# Antibody side chains at the surface of a zinc-ribbon protein

The target is a zinc-ribbon domain-containing protein from Bacillales, possibly a single domain of it.

Target sequence: MTQTNDKLTCIKCGFEPEYESAEFCMNCGYELDSNYCTNDHCMSRNNGERIPLPSYACFCDGCGSESTYYLDGFISPSNVDRN

Starting antibody variable domains: VH: DVQLQESGPSLVKPSQTLSLTCSVTGDSVESGFWSWIRKFPGNRLEYMGYVDDDGDAFYNPSLKSRISITRDTSKNQYYLDLNSVTTEDTATYYCANLTLTYWGQGTLVTVSA VL: DIVLTQSPATLSVTPGNSVSLSCRASQSVSSFLHWYQQKSHESPRLLIKYVSKSESGIPSRFSGSGSGTDFTLSINSVETEDFGMYFCQQTMTVHSTFGGGTKLEIK

The site combines helical residues (D40, H41, M43, S44, R45, T68, L71, D72) with loop residues, including E31, D33, Y36, T38, G48 and R50. Target residues have no prefix, while H: and L: mark the antibody's heavy and light chains, each numbered sequentially. All structures and rankings here come from computation, not experiment. Each mutant is built on and compared with the template, the best design up to that point.

## Light-chain contacts around Y36 and R50

The first mutant combines L:S52N, at a position with no stable contact, and L:T91A, where threonine hydrogen-bonds to R50 through both backbone and side chain. It ranks higher and becomes the template. L:A91 keeps the backbone bond, L:N52 grazes L71, and H:F33 gains contact with R45. The threonine hydroxyl appears dispensable, though neither swap can be credited separately.

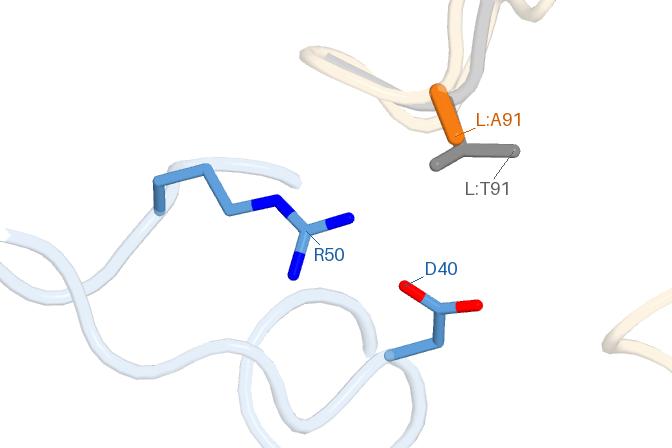
L:T91A beside D40 and R50, with the old side chain gray, the new one orange and target residues blue. Here and below, any dashes link polar atoms that lie close in one sampled model; the text follows the consensus of the predictions, so the two can differ.

L:S30T alters a serine resting against Y36, and L:F32V replaces a ring lying against Y36, T38, R50 and T68. The pair ranks lower. Valine reaches only R50, threonine merely brushes E31, S34 and Y36, and L:S31 loses T68. A short, branched side chain probably cannot cover the surface that the ring spans.

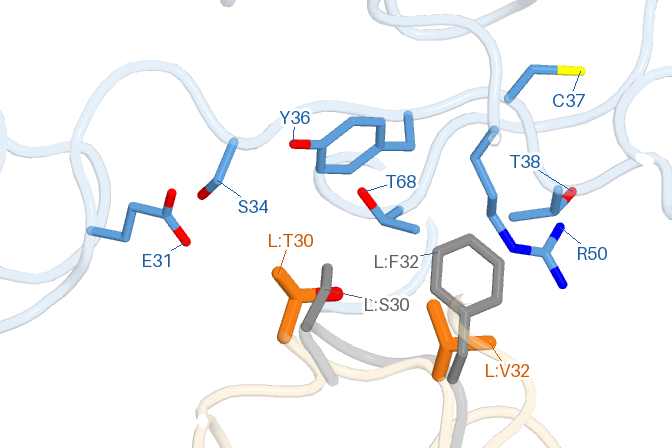
L:F32V and L:S30T with E31, S34, Y36, T38, R50 and T68.

L:F32Y adds a hydroxyl to the same ring, while L:S28G removes a serine that hydrogen-bonds to E31. This mutant ranks far lower, and no reliable bound arrangement emerges. The hydroxyl may be hard to accommodate, or glycine may loosen the loop.

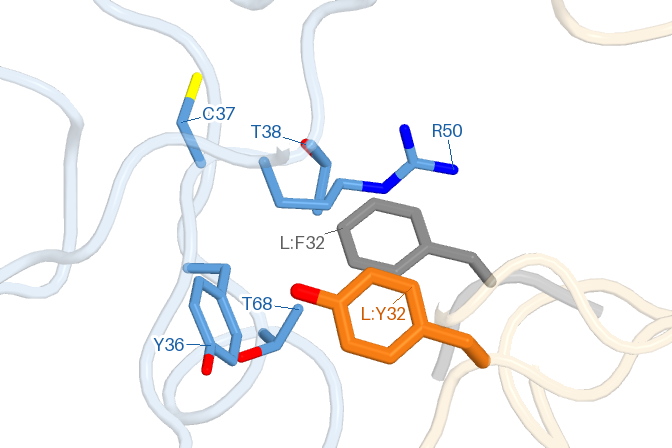
L:F32Y with Y36, C37, T38, R50 and T68.

Next, L:F32Q exchanges that ring for an amide, and H:L98K replaces a leucine touching D40 and H41. The ranking drops steeply. The antibody cannot be placed with confidence, plausibly because both swaps put flexible polar groups where nonpolar packing was.

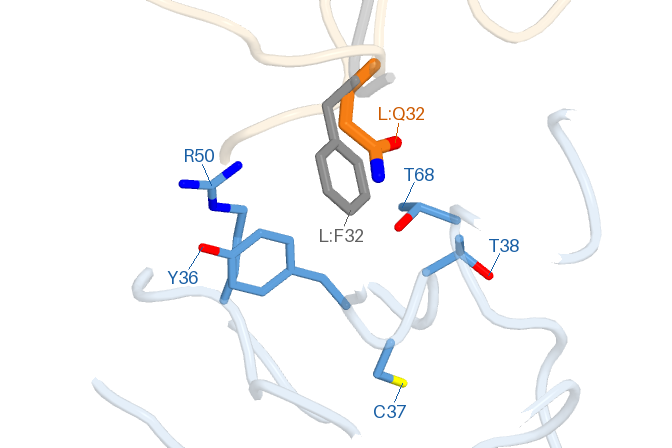
L:F32Q among Y36, T38, R50 and T68.

## The D40–R45 stretch and neighboring loops

H:T99S removes a methyl group from a threonine lying against D40. The mutant ranks higher, and the swap is carried forward. Serine now hydrogen-bonds to D40, and L:S67 gains contact with Y30. The smaller side chain likely has more freedom to aim its hydroxyl at the carboxylate.

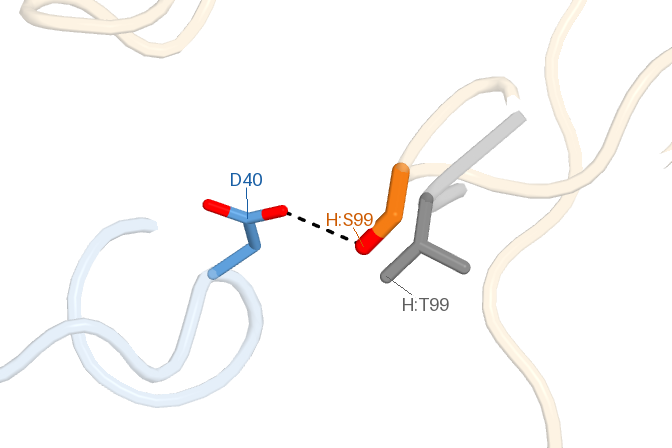
H:T99S next to D40.

H:F33Y modifies a ring touching H41, S44 and R45, and comes with L:N52T, at a position lacking a steady partner. The mutant ranks about level with the template, which is retained. Tyrosine keeps H41 and S44 and hydrogen-bonds to R45, while L:T52 remains unengaged. The new bond may only repay the cost of taking water from the hydroxyl.

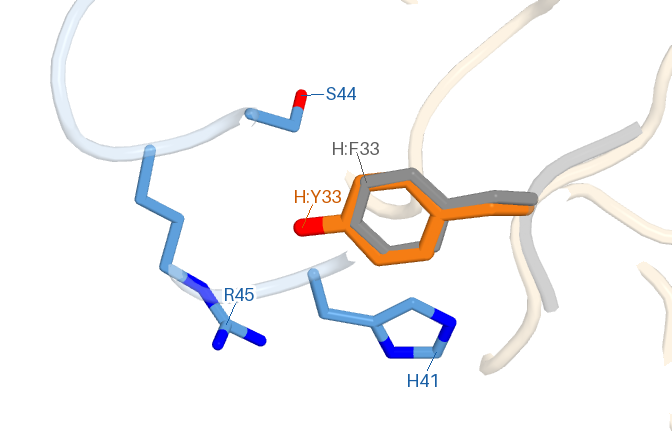
H:F33Y with H41, S44 and R45.

On its own, L:F32E puts an acid in place of the ring contacting Y36, T38, R50 and T68. It ranks far lower, with no dependable model of the complex. Although glutamate could in principle pair with R50, charge seems a poor substitute for a broad nonpolar face.

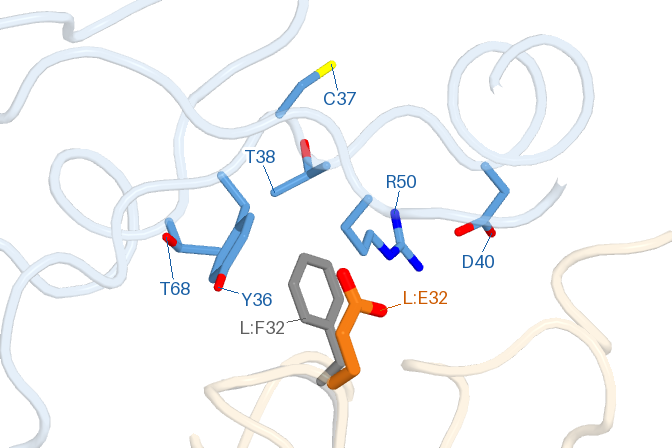
L:F32E laid onto the template's pose, with Y36, T38, D40, R50 and T68.

H:L98Y enlarges the leucine that meets D40 and H41. A much lower ranking follows. Tyrosine retains only D40, the H:S99 bond to D40 disappears, and H:F33 loses R45, although H:D54 gains a salt bridge to that arginine. The long, hydroxyl-tipped ring probably disturbs the fit against this helix.

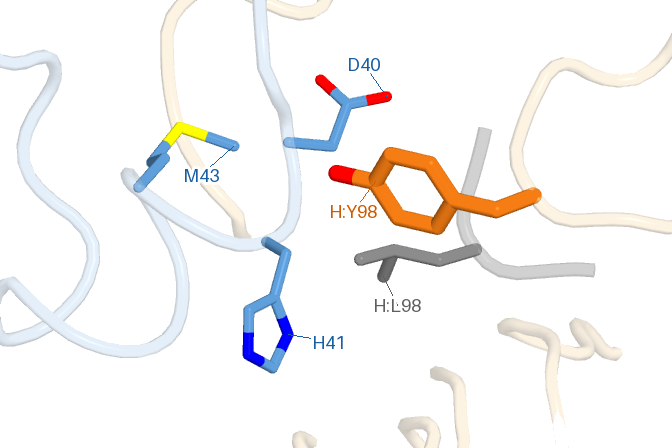
H:L98Y near D40, H41 and M43.

## Contacts at D72, G48, R45 and R50

L:S31K replaces a serine that touches T68 and hydrogen-bonds to D72, and L:V94H replaces a valine against M43, S44 and G48. Together they rank higher, and both enter the template. Lysine lies along T68 and D72 and forms a salt bridge with D72, while histidine keeps M43 and G48 and adds a backbone-to-backbone bond with G48. Elsewhere, L:S30 bonds to D33, L:S28 releases E31, and L:S67 leaves Y30. The charge pair, the backbone bond or both could account for the gain.

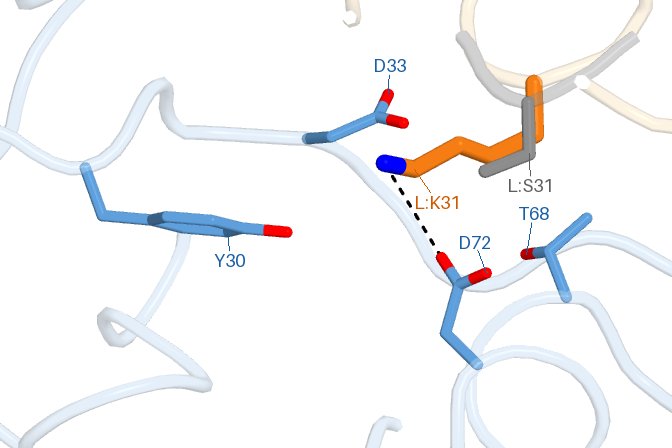
L:S31K with Y30, D33, T68 and D72.

H:D53W removes an aspartate salt-bridged to R45, and L:A91D adds one where the backbone bonds to R50. This combination ranks lower. Tryptophan rests against R45, and L:D91 adds a salt bridge to its backbone bond with R50 but sits close to the negative D40. New bonds form to E31, while H:S99 loses its D40 bond and H:F33 loses R45. Charge repulsion and the missing R45 bridge are both plausible causes.

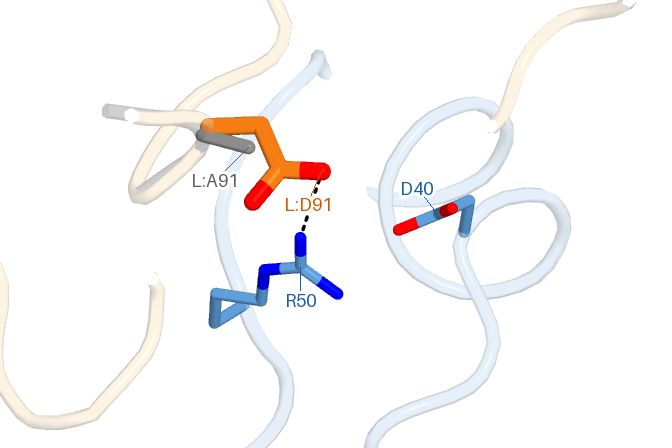
L:A91D with D40 and R50.

H:F33S removes the ring covering H41, S44 and R45, while H:D52L changes an aspartate that only skims S44. The ranking hardly moves, and neither swap is kept. Serine makes faint contact with H41, but leucine settles against S44, H:D53 hydrogen-bonds to H41, and H:D54 pairs with R45. These additions may compensate for the missing ring.

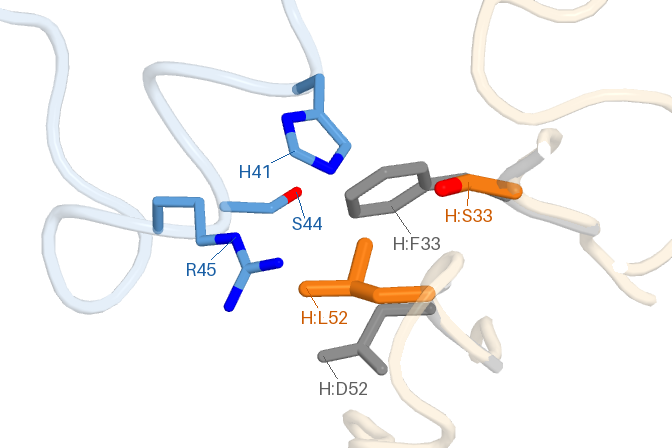
H:F33S and H:D52L with H41, S44 and R45.

L:F32W places a larger aromatic group at the position contacting Y36, T38, R50 and T68. It ranks lower than the template. Tryptophan touches C37, T38 and R50 but gives up Y36 and T68, and L:S30 also loses Y36. The bulkier ring seems to shift the light chain, at a cost that new hydrogen bonds to E31 and R50 do not cover.

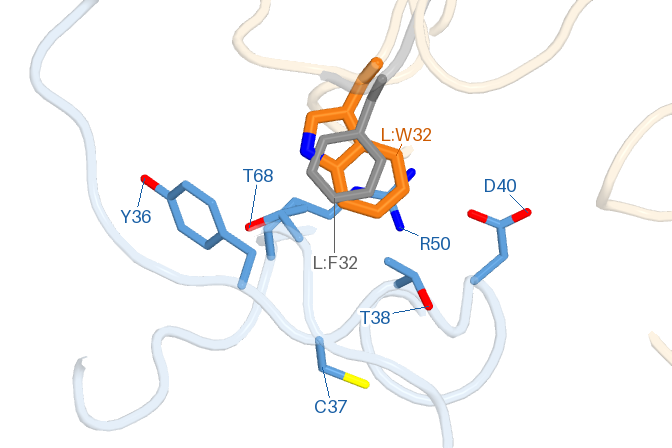
L:F32W with Y36, C37, T38, R50 and T68.

L:H94N exchanges the histidine that touches M43 and G48 and bonds to the G48 backbone. With the ranking essentially unchanged, histidine stays. Asparagine loses M43 but preserves the G48 contact and bond, suggesting that backbone placement matters more here than the ring.

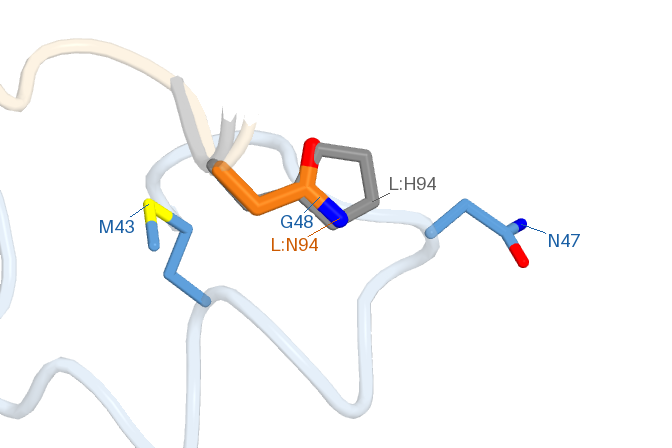
L:H94N beside M43, N47 and G48.

In L:M92D, aspartate replaces a methionine nestled against Y36 and R50. The result ranks lower. Aspartate only grazes M43 and R50, with no salt bridge, and L:S30 loses Y36 while L:S28 regains E31. Methionine's length and nonpolar surface likely supply packing that a short acid cannot.

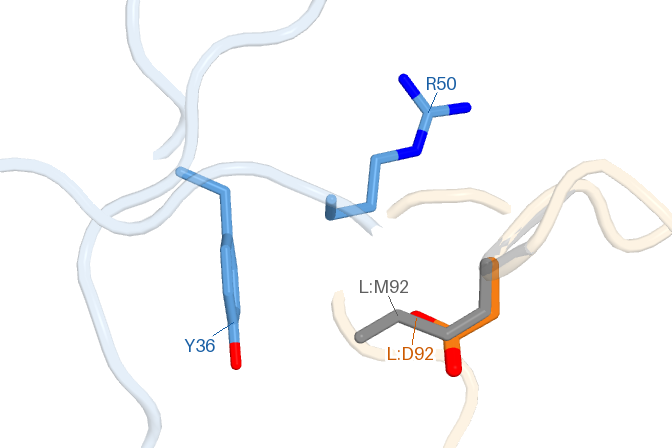
L:M92D with Y36 and R50.

## Both chains against the helices

H:D53E lengthens the acid paired with R45. It ranks about the same and is not adopted. Glutamate forms the same salt bridge, so this charge pair appears to tolerate either length.

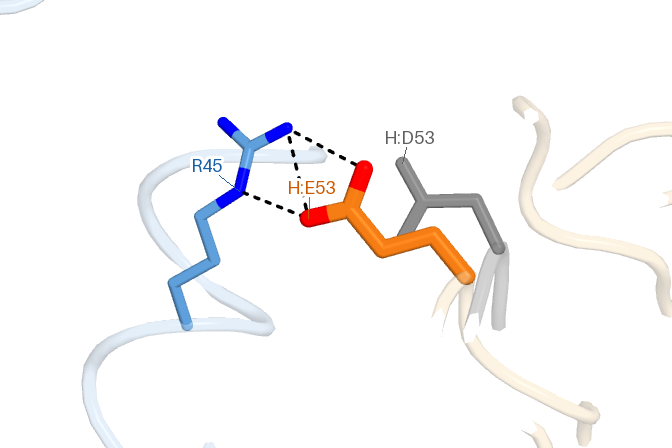
H:D53E with R45.

H:Y50K replaces a tyrosine that touches and hydrogen-bonds to S44, and L:K31R replaces the lysine touching T68 and paired with D72. The mutant ranks far lower. Arginine preserves the lysine's contacts and adds a bond to Y30, whereas H:K50 leaves S44 for a salt bridge with D40. Despite some gains elsewhere, H:S99 loses its D40 bond, L:Y50 its T38 bond, and H:F33 its R45 contact. This rearrangement points toward the heavy-chain swap, though its effect is not isolated.

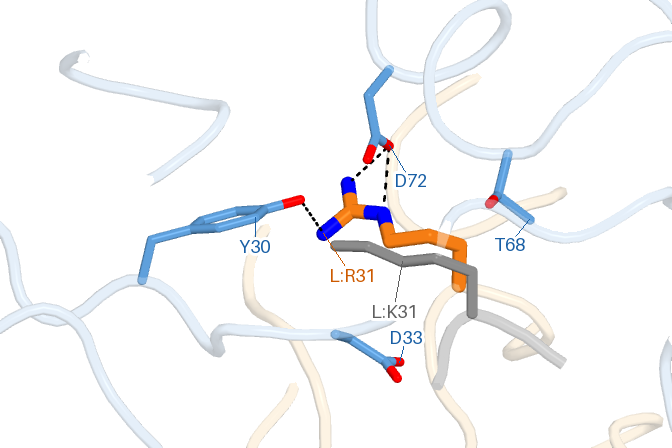
L:K31R with Y30, D33, T68 and D72.

H:L98F changes the leucine against D40 and H41, while L:Y50V shortens a tyrosine that touches T38 and L71 and bonds to the T38 backbone. The two rank roughly even with the template, which stands. Phenylalanine keeps D40 and H41 and adds S44, valine scarcely reaches L71, and H:S99 loses its D40 bond. Added packing may offset the losses, and the contrast with H:L98Y suggests that position tolerates a ring better without a hydroxyl.

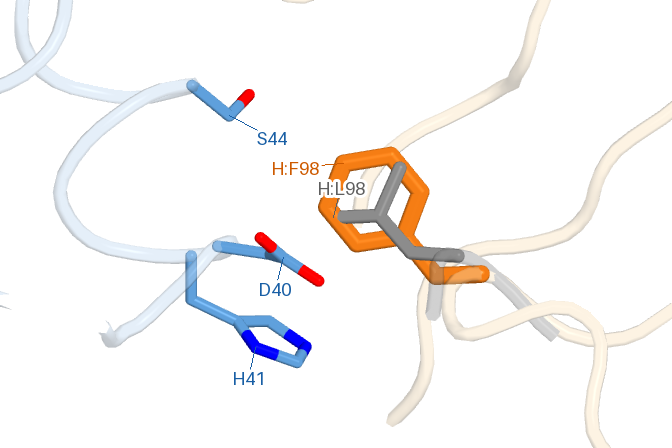
H:L98F with D40, H41 and S44.

L:K31Y substitutes a neutral ring for the lysine that lies along T68 and salt-bridges to D72. This mutant ranks lower. Tyrosine contacts Y30, T68 and D72, hydrogen-bonding to Y30 and D72. L:S28 and L:N52 gain bonds to E31 and D72, respectively, while L:S30 loses D33. The added contacts do not explain the decline, but the missing charge pair may.

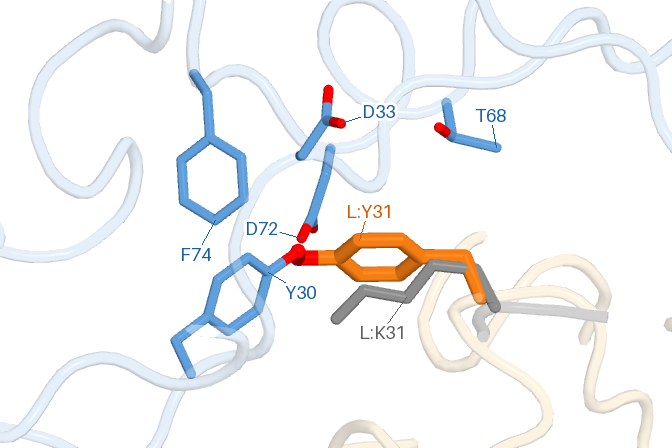
L:K31Y with Y30, D33, T68, D72 and F74.

## The assembled interface

The best design overall is the template formed by adding L:S31K and L:V94H to L:S52N, L:T91A and H:T99S. It ranks far higher than the starting antibody, and its interface is predicted with moderate confidence.

Final sequence: VH: DVQLQESGPSLVKPSQTLSLTCSVTGDSVESGFWSWIRKFPGNRLEYMGYVDDDGDAFYNPSLKSRISITRDTSKNQYYLDLNSVTTEDTATYYCANLSLTYWGQGTLVTVSA VL: DIVLTQSPATLSVTPGNSVSLSCRASQSVSKFLHWYQQKSHESPRLLIKYVNKSESGIPSRFSGSGSGTDFTLSINSVETEDFGMYFCQQAMTHHSTFGGGTKLEIK

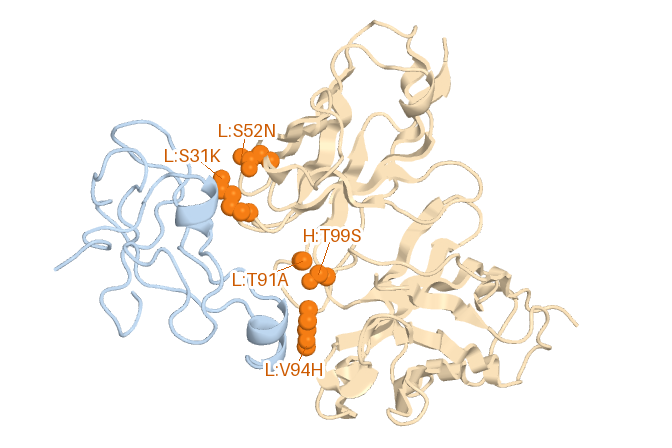
The whole final complex, with the target pale blue, the antibody pale orange and side chains that differ from the start as orange spheres.

The predictions favor nonpolar packing over Y36 and R50, supplied by L:F32 and L:M92. Every mutant that replaces L:F32 ranks lower, even with another aromatic residue. Around this patch, they favor complementary charges, with L:K31 facing D72 and either acid at H:53 facing R45. The small hydroxyl-bearing H:S99 suits D40, while L:A91 and histidine or asparagine at L:94 engage R50 and G48 through their backbones. H:L98 and H:Y50 cover the helix from D40 to S44, whereas H:F33 and L:Y50 appear replaceable when accompanied by other swaps.

The predictions disfavor acids at L:32 and L:92, tyrosine at H:98 or L:31, and, less certainly, an acid at L:91 or lysine at H:50. Extra hydrogen bonds and salt bridges tend not to improve predicted binding when they displace the central packing or an existing charge pair.